# A nanobody against the translation inhibitor RaiA

The nanobody covers one face of a helix on RaiA, a ribosome-associated translation inhibitor from Pseudomonadota, together with the loop leading into that helix. This surface offers small side chains, a histidine and several charged groups.

Target sequence: MQRPIQITFKDIPHSDAVETHIREKAAKLETFYPNIIGCHVTVELPHKHHHQGKQHNVRIDIKVPGSEIVVNRDKHEDIYVALRDAFDAAKRQVEEYGRKQRGDEASREKPATGGREPTED

Starting nanobody: QWQLVESGGGLVQAGGSLRLSCTASGFSISGYLLGWYRQTAGNEREWVAFIEPDGGKYYADSVKGRFTISRDNAKNTVYLQMNSLKPEDTAVYYCAAVRLDGTIEEHWGQGTPVTVSS

Predicted starting complex, target first:
Amino acid sequence: MQRPIQITFKDIPHSDAVETHIREKAAKLETFYPNIIGCHVTVELPHKHHHQGKQHNVRIDIKVPGSEIVVNRDKHEDIYVALRDAFDAAKRQVEEYGRKQRGDEASREKPATGGREPTED
Amino acid sequence: QWQLVESGGGLVQAGGSLRLSCTASGFSISGYLLGWYRQTAGNEREWVAFIEPDGGKYYADSVKGRFTISRDNAKNTVYLQMNSLKPEDTAVYYCAAVRLDGTIEEHWGQGTPVTVSS
């Protein structure tokens, strides 16, 4: 990732432990698509209205070349389940974006003369 | 009254091994993110390892391949197996249990000192 991951805690106390956990999950995400430009994870509890709004919202915004992937999960019992589900979905969408990028590159194959190519991936 | 109690720290020669334990009382570790941190004097607390409620494990780069975190929910205990210890691993080691359920719950142990001599 070219930028540090951004993590926002909305209406919940900041926790170094939760922040570190999110950073490590995001680092694993980069192994599937190293060209991720940036990643912003927002974790929130909605404002309670005196009863119980234990709905955790996890949003992951991923910037990739030419697009943005957004994942949103509203899970209200356990923030770690919401985080797990959100990152699993983000992984699938990043993998799909990566496959689509490779398919588009293959179909756009350059007929350039002498084309020497960097070739790892 | 809930608490986390670390044990297993001590003095060890470089290249040696220690196993840290952290036992919870007053609450079940089931459903908690469990972790180990370490701190040296004058520095910020450094994350070492996490284990998720369902067993996923994460390690700081400085300890990968040498340290192994594990949990035993039946014994209400989290472990850190530390192998191939280096003087740079000298620190006070803290365990933590974190859960978000309406409010943040962080439980921290008091720490167990580990000294690795050359």

All structures and outcomes here are computed rather than measured, so each statement about binding is a prediction drawn from a modelled interface. Residues are numbered sequentially along each chain, not by an antibody scheme.

At the start, the binder's second complementarity-determining region (CDR2) lies against the helix, while CDR3 reaches the target's P13, S15, V18 and I79. Each trial makes one substitution in the working design, the best so far, and is compared with it.

## The helix face and the base of CDR3

Trial 1 changes F to I at position 50, and the modelled complex seems far more loosely bound. F50 rests against the target's A17, T20 and H21, whereas the variant cannot be placed reliably. A shorter, β-branched side chain may cover this patch poorly.

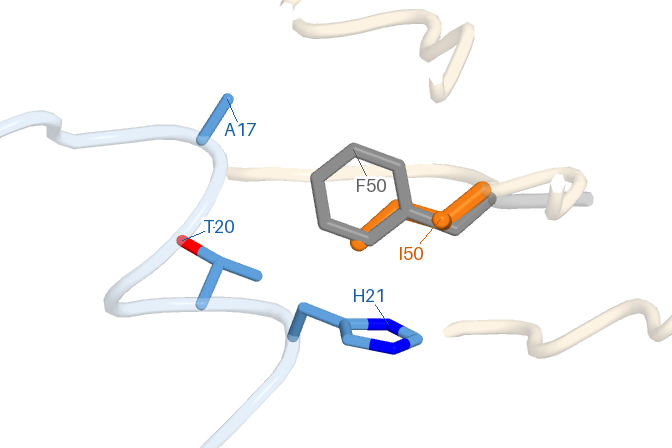
F to I at position 50, with the old side chain gray, the new one orange and the target's A17, T20 and H21 blue. The close-ups each come from a single predicted structure, whose polar contacts are dashed; the description keeps to bonds found in a majority of the models.

In trial 2, E to Q at position 52 is predicted to hinder binding greatly. E52 packs against and hydrogen-bonds to the target's H21, and forms a salt bridge with its K25. Glutamine keeps the shape but lacks the charge, suggesting that the charge matters, although the variant's own contacts are uncertain.

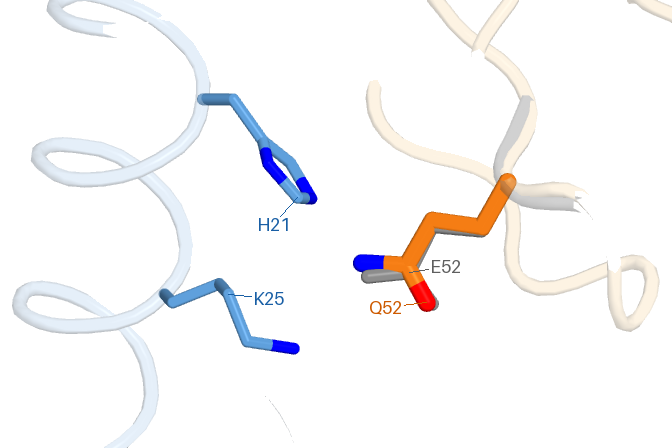
E to Q at position 52, overlaid on the earlier design's pose, with the target's H21 and K25.

Trial 3, Y to N at position 58, looks like a large step backward in the prediction. The tyrosine lies along the target's E24, K25 and K28 and hydrogen-bonds to K25. Asparagine yields no dependable arrangement, perhaps being too short and polar to cover those side chains' hydrocarbon stems.

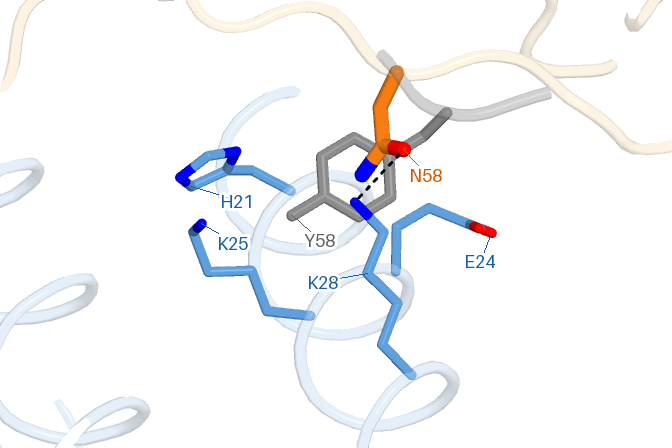
Y to N at position 58, with the target's H21, E24, K25 and K28.

With R to E at position 99 in trial 4, the complex is predicted to be more loosely bound. R99 has no consistent partner on the target and the variant's placement is unresolved, so contacts do not explain the loss.

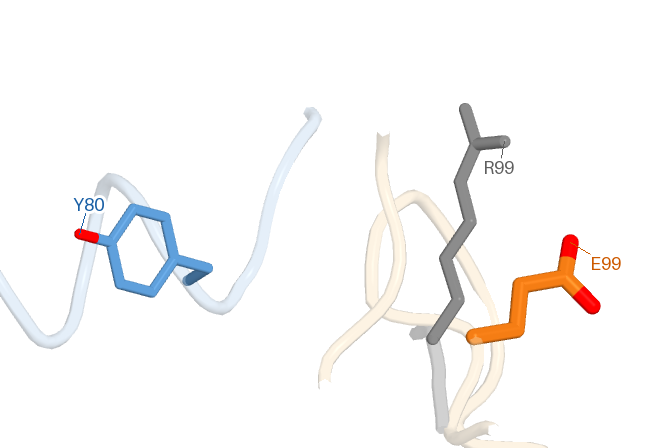
R to E at position 99, with the target's Y80.

In trial 5, E to N at position 52 sharply weakens computed binding. No reliable geometry replaces the glutamate's bonds to the target's H21 and K25. Asparagine is neutral as well as shorter, which again points to a need for the carboxylate.

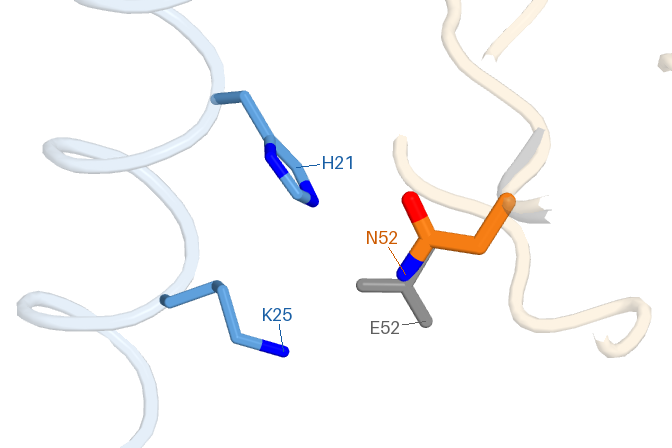
E to N at position 52, overlaid on the earlier design's pose, with the target's H21 and K25.

Trial 6, F to L at position 50, comes out about even in the model, and F50 stays. Leucine loses the target's A17 but still meets T20 and H21. An aromatic ring thus appears dispensable, and leucine, branching farther from the backbone, may fit where isoleucine does not.

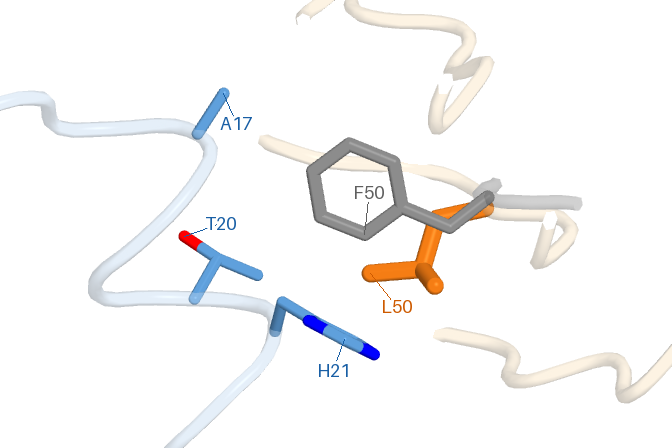
F to L at position 50, with the target's A17, T20 and H21.

With F to Y at position 50 in trial 7, the modelled complex seems much more loosely bound. Packing against the target's A17, T20 and H21 gives way to an uncertain placement. The added hydroxyl may lack either room or a hydrogen-bond partner.

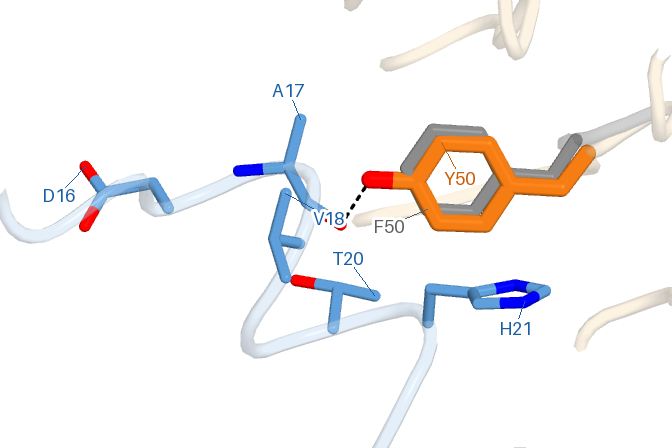
F to Y at position 50, with the target's D16, A17, V18, T20 and H21.

## CDR3 and CDR2 on either side of the site

In trial 8, D to R at position 101 helps predicted binding and enters the working design. The aspartate's salt bridge to the target's K54 goes, and arginine only grazes its H56, E77 and D78. The binder's V98 gains a hydrogen bond from its backbone to the target's Y80, while L100 trades the target's V18 for I12. The benefit may come from a resettled loop, or from removing a negative charge near two acidic residues.

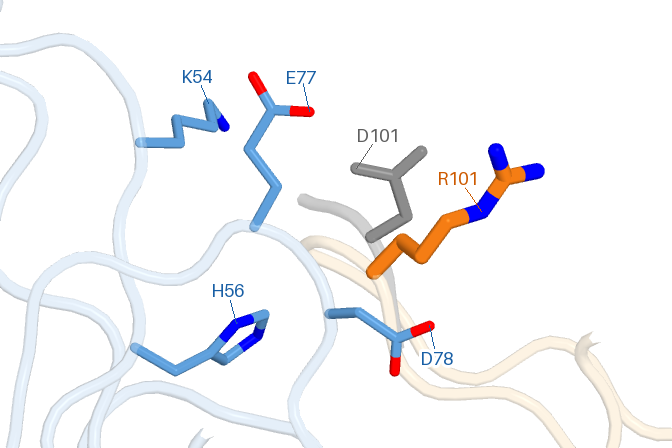
D to R at position 101, with the target's K54, H56, E77 and D78.

Trial 9 repeats E to Q at position 52 in this new background, and the prediction is a large step backward. The glutamate still holds the target's H21 and K25, while the glutamine variant finds no settled position. The altered CDR3 apparently cannot compensate.

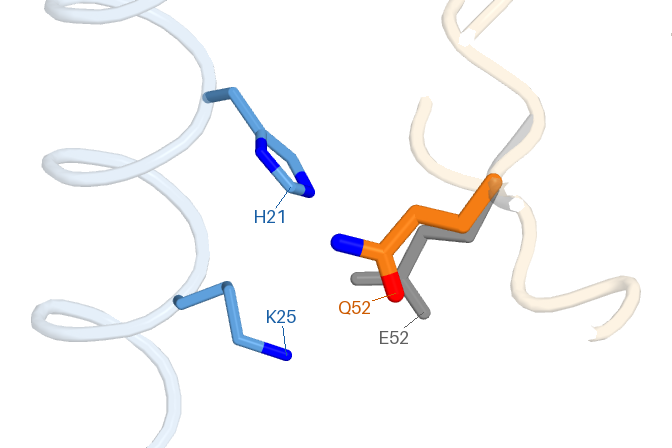
E to Q at position 52, superimposed on the earlier design's pose, with the target's H21 and K25.

With Y to L at position 58 in trial 10, the modelled complex seems more tightly bound, and L58 is carried forward. Leucine gives up the target's E24 but keeps K25 and K28, plausibly supplying the nonpolar surface that asparagine lacks. Elsewhere, the target's Y80 exchanges its contacts with the binder's L33 and V98 for hydrogen bonds to E52 and D54, and the binder's L100 leaves the target's I12. This rearrangement may contribute too.

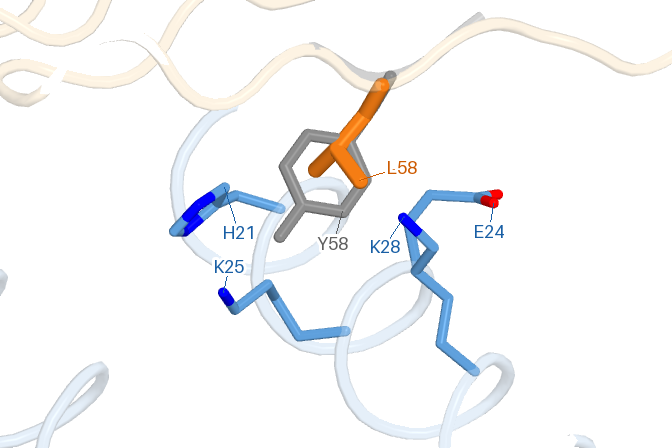
Y to L at position 58, with the target's H21, E24, K25 and K28.

## The tip of CDR3

In trial 11, T to G at position 103 is predicted to be binding-neutral and is not kept. Threonine only brushes the target's K54, as glycine does its I79. The binder's I104 gains the target's F9 while R101 loses a salt bridge it now makes to the target's E77, changes that may cancel.

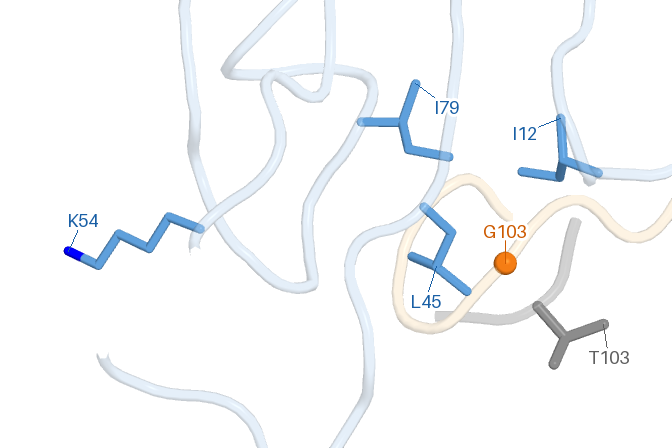
T to G at position 103, with the target's I12, L45, K54 and I79.

Trial 12, I to S at position 104, looks like a step backward in the model. Isoleucine now packs against the target's V18, whereas the small, polar serine merely skims P13 and S15. A backbone hydrogen bond between the binder's G102 and the target's E77 also disappears, suggesting that I104 anchors its loop.

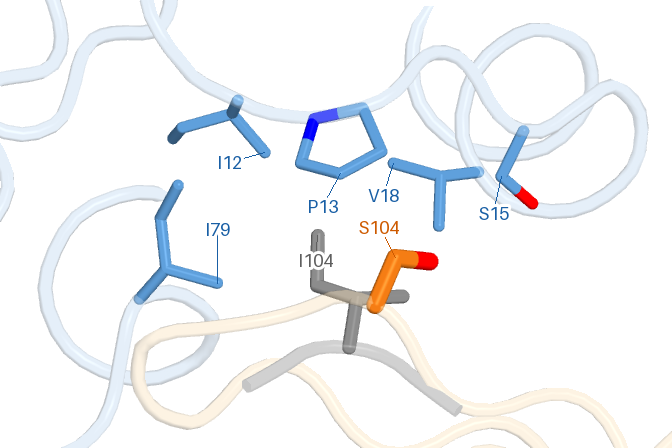
I to S at position 104, with the target's I12, P13, S15, V18 and I79.

With R to S at position 101 in trial 13, the computed complex seems about as tightly bound, and R101 stays. Arginine now forms salt bridges with the target's E77 and D78, which serine scarcely reaches. The gain in trial 8 may therefore owe more to losing aspartate than to adding arginine.

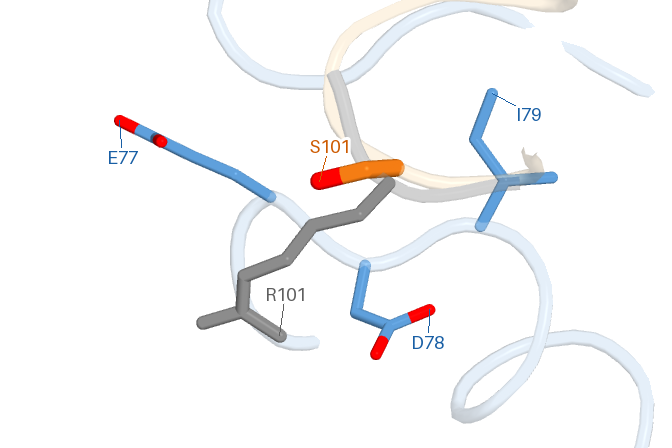
R to S at position 101, with the target's E77, D78 and I79.

## Around Y80 of the target, CDR1 and the nonpolar patches

In trial 14, P to Y at position 53 greatly hinders predicted binding. Both residues touch the target's Y80, and tyrosine adds a hydrogen bond to its R84. The binder's L33, L100 and I104 gain packing, but its E52 and D54 lose their hydrogen bonds to Y80. Proline's rigid ring probably holds these acidic neighbours in place.

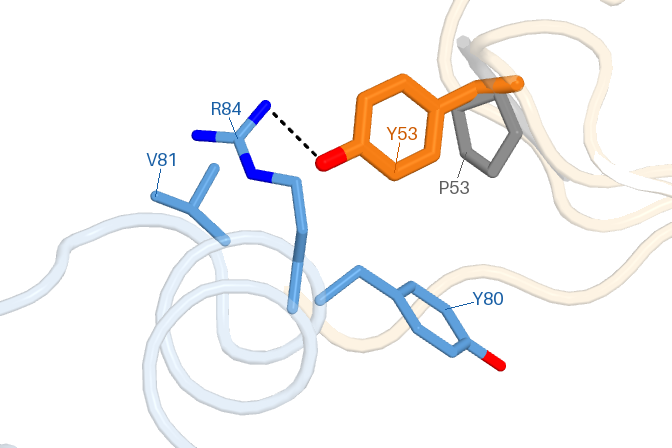
P to Y at position 53, with the target's Y80, V81 and R84.

Trial 15, Y to M at position 32, looks like an improvement in the prediction and joins the working design. Neither residue contacts the target steadily from this CDR1 position, although the binder's I104 gains packing against the target's F9. The effect is presumably indirect, and the contacts leave its cause open.

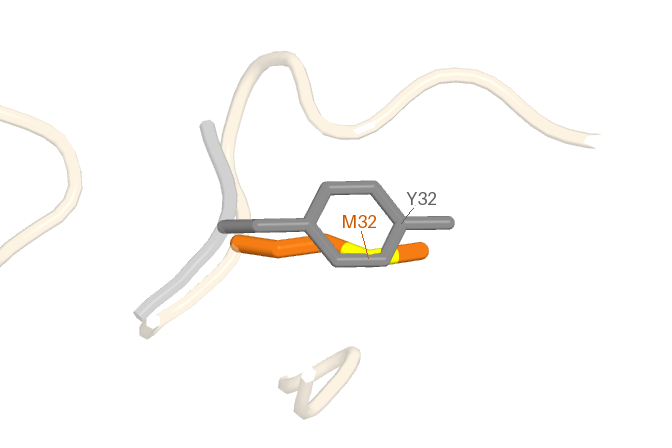
Y to M at position 32, with no target residue close enough to be drawn.

With I to E at position 104 in trial 16, the modelled complex seems far more loosely bound. Isoleucine sits among the target's F9, I12 and V18, while glutamate makes only glancing contact with P13, H14 and S15. The binder's E52, D54 and E106 also lose packing. Burying a charge in this hydrophobic cluster is probably too costly.

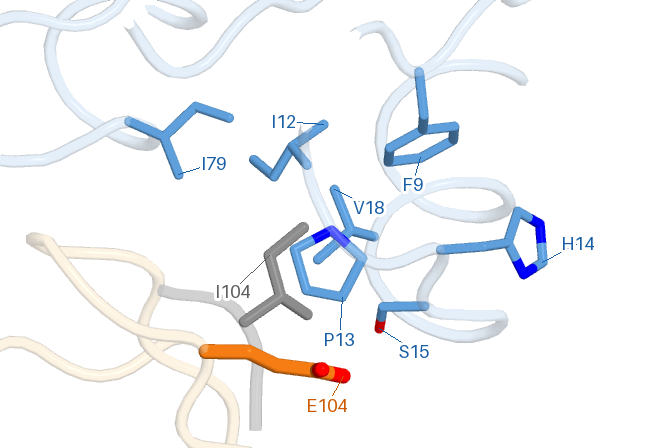
I to E at position 104, with target residues including F9, I12, P13, H14, S15 and V18.

In trial 17, F to I at position 50 hinders computed binding in the current background. Isoleucine retains the target's H21 but loses A17 and T20. The binder's Y37 picks up A17, while its E106 loses a hydrogen bond to that residue's backbone. Since leucine retains T20 in trial 6, reaching that threonine may matter.

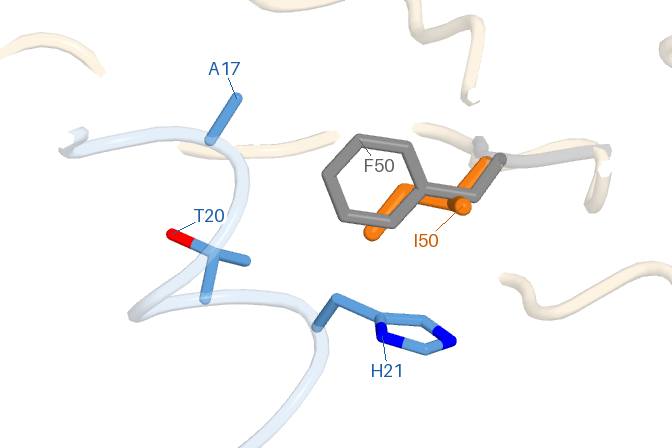
F to I at position 50, with the target's A17, T20 and H21.

## The whole interface

The best design of the series carries Y to M at position 32, Y to L at position 58 and D to R at position 101. It is predicted to bind far better than the start, and its interface is modelled with confidence.

Final nanobody: QWQLVESGGGLVQAGGSLRLSCTASGFSISGMLLGWYRQTAGNEREWVAFIEPDGGKLYADSVKGRFTISRDNAKNTVYLQMNSLKPEDTAVYYCAAVRLRGTIEEHWGQGTPVTVSS

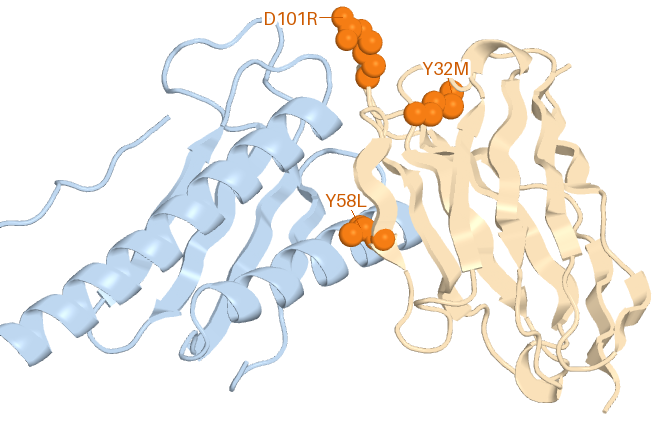
The final complex, with the target pale blue, the binder pale orange and the side chains that differ from the start as orange spheres.

Along the helix, the predictions favor phenylalanine or leucine at binder position 50 against the target's T20 and H21, and leucine at 58 along its K25 and K28. They favor glutamate at 52, linking the target's H21, K25 and Y80, with proline at 53 beside it. In CDR3, they favor a hydrophobic side chain at 104 for the target's F9, I12 and V18, and arginine or serine at 101 near its E77 and D78. Methionine is preferred to tyrosine at 32, despite making no steady contact.

The predictions argue against isoleucine or tyrosine at binder position 50, neutral amides at 52, tyrosine at 53, asparagine at 58, serine at 104, and negative charge at 99, 101 or 104.